The starting design is a 71-residue, three-helix minibinder that lies along a helix of its target, an acylphosphatase from an unclassified Methanothrix.

Target sequence: MRKIEIDIRGPKVVGVGSRPFLFLNAINLGIGRFFASNATDGVVVRVDGDDADIDRYVELVRSAFPDHAEVDGIEVADYEGKVMEASLFLQLLQLEMIEICTSALLRRREQEPSSP

Starting design: SDDLYRFISKLIVYLILSIIFGEKSDKIIEKMISEIKDFIKKNEDPSPDEKEIIDKLQGILDKLEKILKKQ

The predicted pose of the binder on its target:
Amino acid sequence: MRKIEIDIRGPKVVGVGSRPFLFLNAINLGIGRFFASNATDGVVVRVDGDDADIDRYVELVRSAFPDHAEVDGIEVADYEGKVMEASLFLQLLQLEMIEICTSALLRRREQEPSSP
Amino acid sequence: SDDLYRFISKLIVYLILSIIFGEKSDKIIEKMISEIKDFIKKNEDPSPDEKEIIDKLQGILDKLEKILKKQ
Repeated sequence: MRKIEIDIRGPKVVGVGSRPFLFLNAINLGIGRFFASNATDGVVVRVDGDDADIDRYVELVRSAFPDHAEVDGIEVADYEGKVMEASLFLQLLQLEMIEICTSALLRRREQEPSSP
Repeated sequence: SDDLYRFISKLIVYLILSIIFGEKSDKIIEKMISEIKDFIKKNEDPSPDEKEIIDKLQGILDKLEKILKKQ
């Protein structure tokens, strides 16, 4: 079992679906603990899993990116904190989709004439 | 975990219905608000991981309440 942090930087890393893409690749490799967050110019990923799965994941992260991503660098380091369960991170992604859709609904109401 | 999964699945269905009903979705939005408030109330002392969920729900709640105030 290893815990690592992966720092992915570049001009087109945020806003191109990186966090869902990185999550899907992790769960397809059987990694049960995953977190990812946006930073100013990149994404920070934390994973906790079997050593072999972590090694495969790092190789995948270095070689596979979402469409339109532009990555400048990838740094891997040991991580000492707790990493949440992947099932909980999935639920956070679902809530973000709900939030995005809710924001779109709000914008539509703001563009409509007020009802008396 | 199963409770959270069911709760989020319900919110997704309400959201889909809100999109379909458009301007006639106020009752659905009121139901979403009620469900989110009840969930937040049940989780008054969240763990750090649960706090991430609660913070997202609070943001969604604030937006939903704004939608109804645009009436």

The binder's first and third helices flank a largely nonpolar stripe on the target, running from Leu88 through Leu95 and Ile98 to Leu106. The binder's Lys56 and Lys63 form salt bridges with target Glu99, and its Asp26 forms one with target Arg109. All structures and effects on binding described here are computed, not measured in a laboratory.

Each step makes replacements in the binder's parent sequence, the best design up to that point.

What happens with Ile8 to His and Ile53 to Met?

Result: The design ranks far lower, with no reliable pose. In the parent, Ile8 rests on target Gln91, Gln94 and Leu95, and Ile53 on Leu88, Leu92 and Leu95. A polar ring or a longer, flexible chain may fit poorly here, but the two effects cannot be separated.

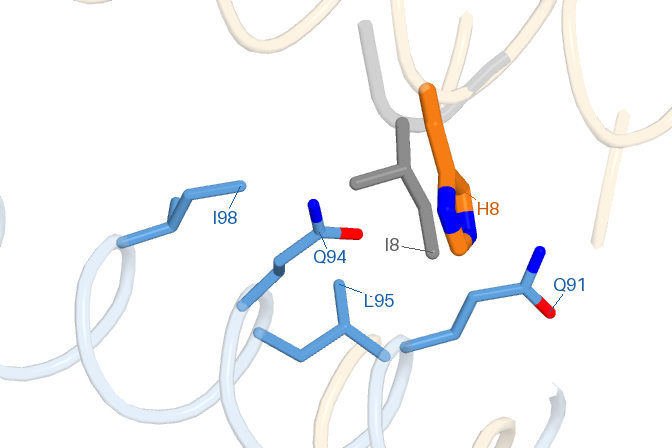
Ile8 to His, laid onto the parent's pose near target Gln91, Gln94, Leu95 and Ile98, with the old side chain gray, the new one orange and target residues blue. Each close-up shows one of several predicted models, with close polar atoms joined by dashes; the description keeps to bonds found in a majority of the models.

How about Ser1 to Leu, Lys56 to His and Leu64 to Thr?

Result: The modelled interface deteriorates, and the binder's placement becomes uncertain. The parent's Ser1 only grazes target Gln91, while Lys56 pairs with Glu99 and Leu64 covers Thr102. No single replacement can be blamed.

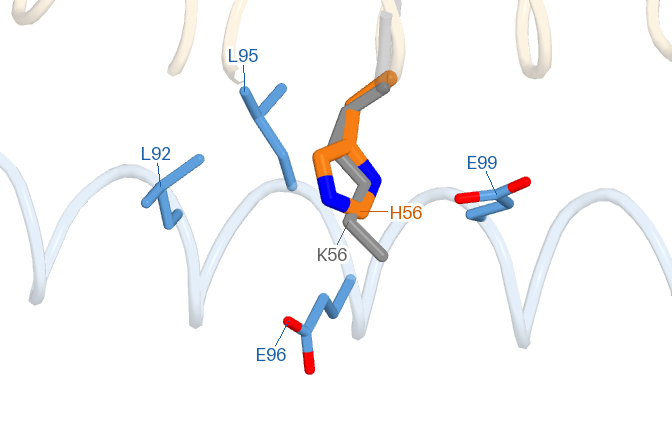
Lys56 to His, beside target Leu92, Leu95, Glu96 and Glu99.

Does Lys31 to Arg, in the second helix, make a difference?

Result: The ranking is about the same, and the parent stays. Both side chains are positive, and neither keeps contact with the target.

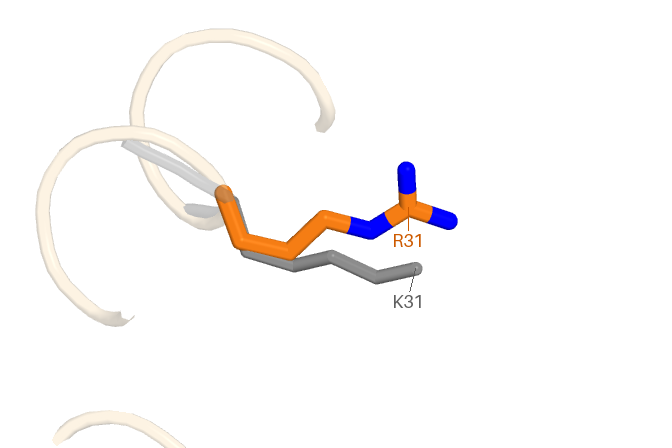
Lys31 to Arg, with no target residue near enough to draw.

What does Ile53 to Ala do?

Result: The design ranks lower and has no dependable pose. Alanine is probably too short to fill the space against target Leu88, Leu92 and Leu95. Made alone, this replacement shows that the prediction depends on the side chain at 53.

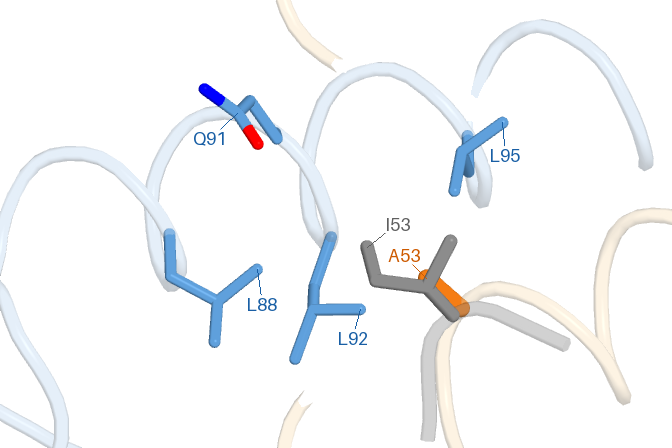
Ile53 to Ala, facing target Leu88, Leu92 and Leu95.

Where do Glu23 to Lys, Ser47 to Asp and Lys70 to Leu lead?

Result: The modelled interface improves, and this becomes the parent sequence. Glu23 sat near the like charge of target Glu112, whereas Lys23 brushes Arg109 and Ser115. Leu70 lies against Arg109 and Glu110 as the lysine did, and position 47 stays off the interface. Relief of charge repulsion at both 23 and 70 is plausible, though neither is tested alone.

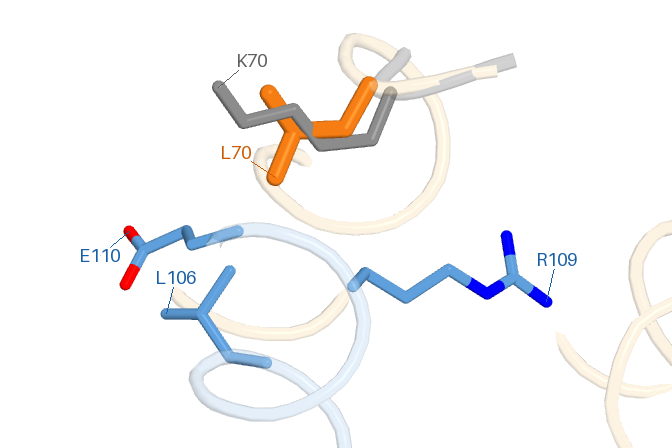
Lys70 to Leu, near target Leu106, Arg109 and Glu110.

What follows from Ser25 to Glu, Lys56 to Ser, Ile60 to Met and Leu64 to Ile?

Result: The ranking falls sharply, and no convincing pose emerges. In the parent, Ser25 hydrogen-bonds to target Arg109, Lys56 pairs with Glu99, Ile60 sits on Leu95, Ile98 and Glu99, and Leu64 meets Thr102. Reshaping so much of the contact surface at once may be the trouble.

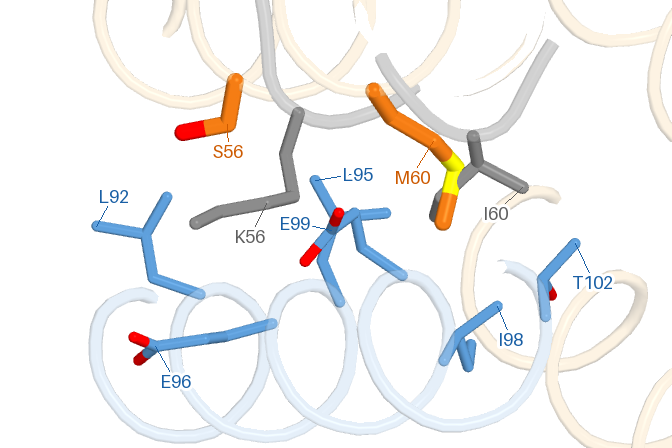
Ile60 to Met and Lys56 to Ser, opposite target Leu95, Glu96, Ile98 and Glu99.

And Ile29 to Ser, Glu52 to Gln, Lys56 to Arg and Ile67 to Thr?

Result: This design ranks far lower, without a trustworthy placement. The parent's Ile29 skims target Arg109, Glu52 touches Phe35 and Leu92, and Lys56 pairs with Glu99. Ile67 covers Leu105, Leu106 and Arg109, so a small polar threonine there is one suspect.

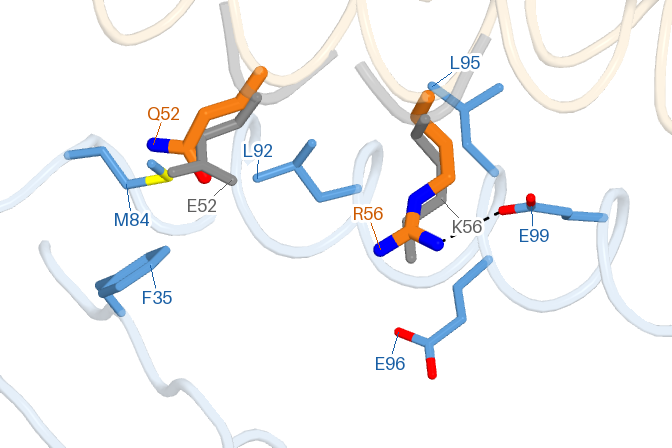
Lys56 to Arg and Glu52 to Gln, near target Phe35, Leu92, Glu96 and Glu99.

What about Glu52 to Ile on its own?

Result: The design ranks higher and takes over as parent. Position 52 still meets target Phe35 and Leu92, and these nonpolar partners probably suit a hydrocarbon side chain better than a carboxylate. The gain comes even though binder Lys63 loses its packing against Glu99.

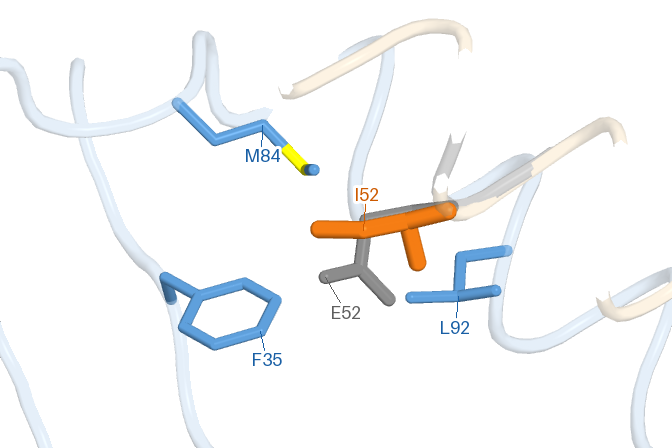
Glu52 to Ile, beside target Phe35, Met84 and Leu92.

How do Asp49 to Ser, Lys56 to Gln and Ile67 to Val fare?

Result: The modelled interface deteriorates greatly, leaving the pose unresolved. The parent's Asp49 pairs with target Lys82 and touches Met84 and Leu88, Lys56 pairs with Glu99, and Ile67 covers Leu105, Leu106 and Arg109. All three side chains shrink and two lose their charge, so the cause is ambiguous.

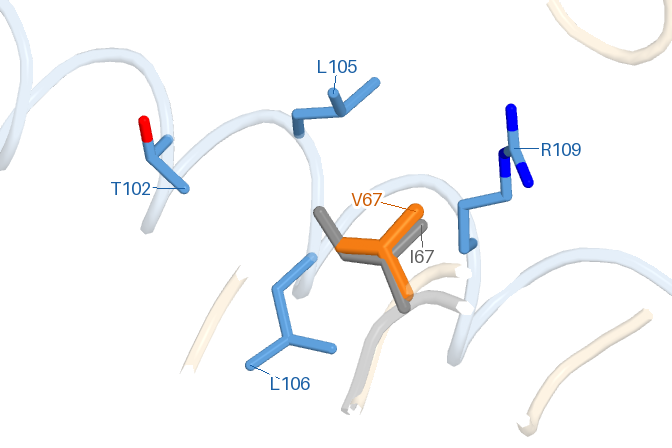
Ile67 to Val, facing target Leu105, Leu106 and Arg109.

What comes of Tyr5 to Asp and Lys42 to Ala?

Result: The pair ranks higher and is carried forward. Tyr5 hardly reached target Gln91, but Asp5 hydrogen-bonds to it, and binder Leu11 now settles on Ile98. Position 42 has no lasting target contact either way. The new bond is a likely contributor, though it is not isolated.

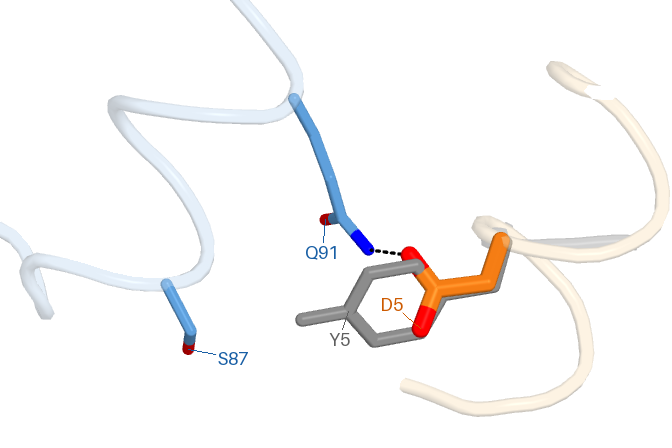
Tyr5 to Asp, near target Ser87 and Gln91.

What is the effect of Ile29 to Leu, Ile33 to Val, Leu64 to Ala and Gln71 to Asn?

Result: The ranking holds about level, and the parent is retained. Position 29 still skims target Leu105 and Arg109, position 33 stays clear, and Asn71 just reaches Arg109. Ala64 nearly loses Thr102, but binder Leu15 shifts from Cys101 onto it, perhaps compensating. Binder Lys23 also hydrogen-bonds to the Pro113 backbone.

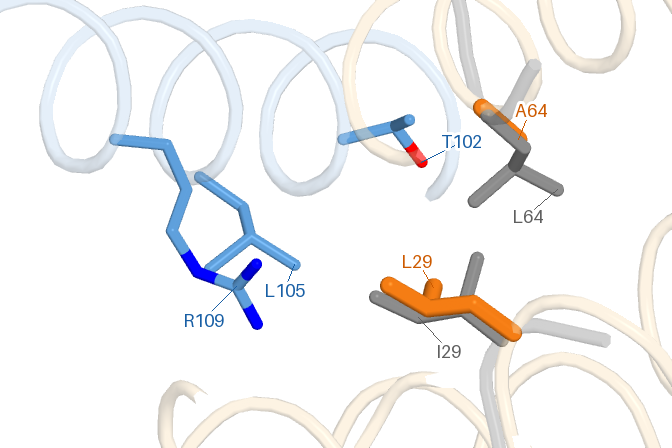
Ile29 to Leu and Leu64 to Ala, near target Thr102, Leu105 and Arg109.

What happens with Asp49 to Gln, Ile60 to Tyr, Lys66 to Leu and Gln71 to Glu?

Result: The design drops far down the ranking, and its pose is in doubt. Gln49 cannot keep the salt bridge to target Lys82, and tyrosine may be too bulky where Ile60 meets Leu95, Ile98 and Glu99. The parent's Lys66 rests on Leu106, while Gln71 has no steady partner. The individual effects remain unknown.

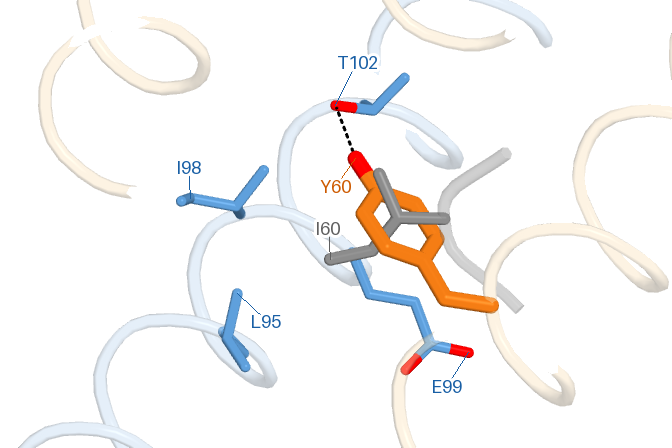
Ile60 to Tyr, opposite target Leu95, Ile98, Glu99 and Thr102.

What does Gln71 to Asn do alone?

Result: The ranking is essentially unchanged, so the parent stays. Asn71 makes a hydrogen bond to target Arg109 that glutamine lacked, and binder Lys63 gains contact with Thr102. A bond at an exposed chain end may add little, because water competes for it.

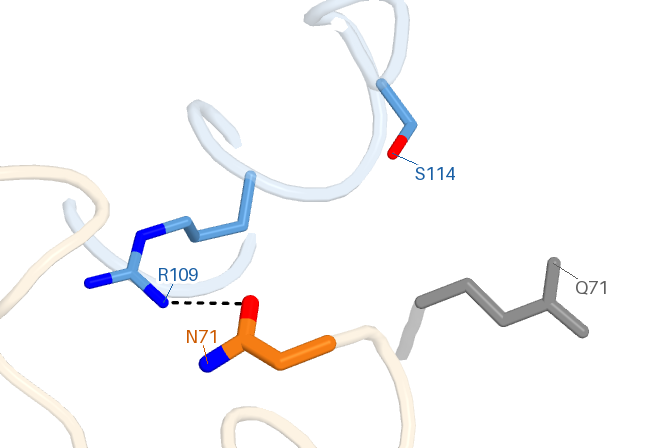
Gln71 to Asn, near target Arg109 and Ser114.

And if Gln71 to Asn comes with Tyr14 to Asn, Lys27 to Gly and Gly59 to Lys?

Result: The modelled interface improves, and all four replacements enter the parent sequence. Lys59 reaches target Glu99, which glycine did not, while positions 14, 27 and 71 hold no steady contact. Elsewhere, binder Lys63 packs against Glu99 again, Ile19 makes a backbone hydrogen bond to Arg108, and Lys23 bonds to the Pro113 backbone. Lysine's charge and its greater tendency to form helix could both help at 59, but the credit belongs to the group.

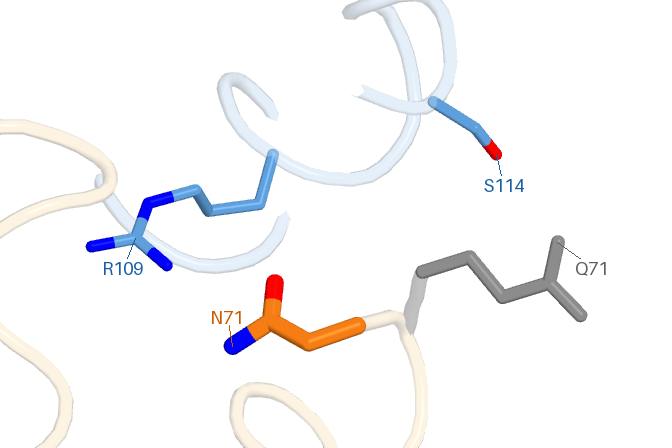
Gln71 to Asn, shown with target Arg109 and Ser114.

Where do Phe7 to Leu, Lys56 to Glu and Asp62 to Ser take the design?

Result: It ranks higher and becomes the parent. Glu56 still lies against target Leu92, Leu95 and Glu96, but trades the Glu99 salt bridge for like charges at Glu96 and Glu99. Positions 7 and 62 remain off the interface. Binder Ser1 gains a backbone hydrogen bond to Gln91 and Lys63 reaches Leu106, while the Ile19 bond to Arg108 and the Asp49 contact with Leu88 disappear. These contacts do not clearly explain the gain, but the salt bridge at 56 is evidently dispensable here.

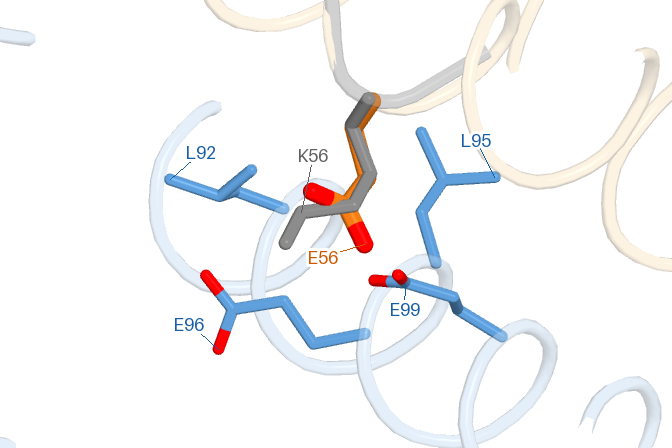
Lys56 to Glu, beside target Leu92, Leu95, Glu96 and Glu99.

What about Asp26 to Lys, Glu56 to Gln and Gln58 to Glu?

Result: The ranking barely moves, and the parent is kept. Gln56 preserves the packing, sheds the like charges and hydrogen-bonds to target Glu99. Position 26 loses a faint touch on Arg109, and 58 has no steady partner. Charge at 56 may matter little, unless the other replacements mask a benefit.

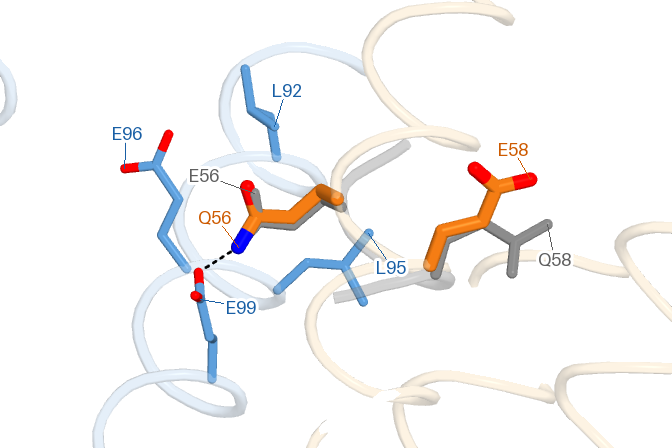
Glu56 to Gln and Gln58 to Glu, with target Leu92, Leu95, Glu96 and Glu99.

How do Leu4 to Val, Leu15 to Ile and Ile52 to Arg compare?

Result: The modelled interface deteriorates, and the parent stands. Val4 keeps target Gln91, but Ile15 gives up Ile98 for Thr102, and Arg52 loses Phe35 while retaining Met84 and Leu92. Neighboring contacts also shift, including those of binder Asp49 and Glu56. Lost nonpolar packing is a reasonable explanation and agrees with the earlier gain from Ile52.

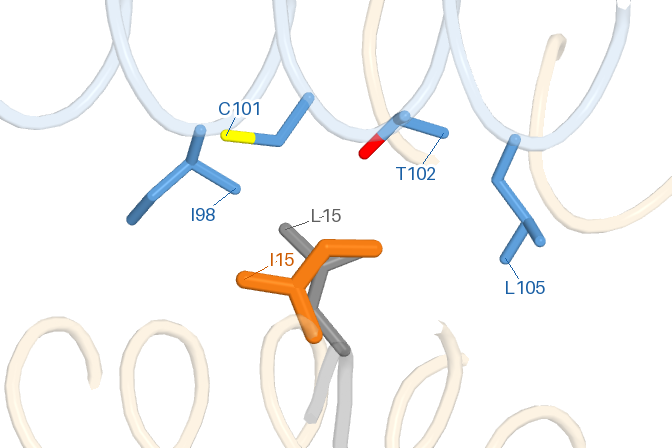
Leu15 to Ile, near target Ile98, Cys101, Thr102 and Leu105.

The best design overall is the one that gained Leu7, Glu56 and Ser62. It also carries Asp5, Asn14, Lys23, Gly27, Ala42, Asp47, Ile52, Lys59, Leu70 and Asn71. It ranks far higher than the start, and its interface is predicted with confidence.

Final design: SDDLDRLISKLIVNLILSIIFGKKSDGIIEKMISEIKDFIKANEDPDPDEKIIIDELQKILSKLEKILKLN

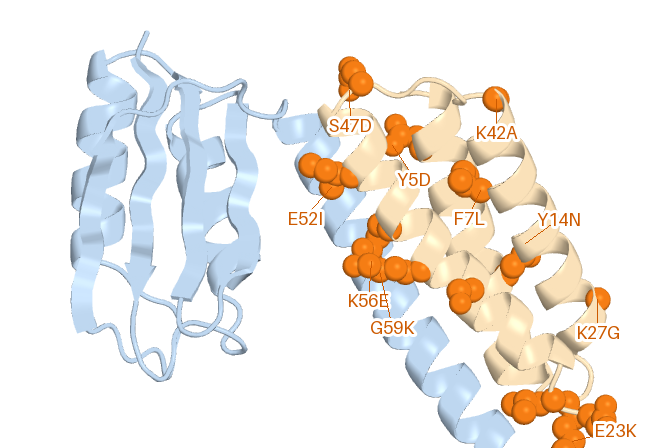
The whole final complex, with the target pale blue, the binder pale orange and side chains that differ from the start as orange spheres.

For this target, the predictions favor well-fitted aliphatic side chains along the nonpolar stripe. The clearest evidence is for binder Ile53 against the target's leucines and Ile52 against Phe35 and Leu92. Binder Ile8, Leu15, Ile60 and Ile67 extend that surface from target Leu95 to Leu106. Every design altering them ranks lower, although always with other replacements present.

Around the edge, the favored designs offer Asp5 to target Gln91, Lys59 and Lys63 to Glu99, and Lys23 to the Glu112 and Pro113 region. They keep Asp49 beside Met84 and place Leu70 against Arg109 and Glu110. Position 56 can be glutamate or glutamine, both long enough to pack against Leu92 and Leu95.

The predictions argue against shrinking Ile53 to alanine or leaving a charge at 52 and, less directly, against polar or oversized side chains on the stripe. An extra hydrogen bond at the chain end brings no predicted gain by itself.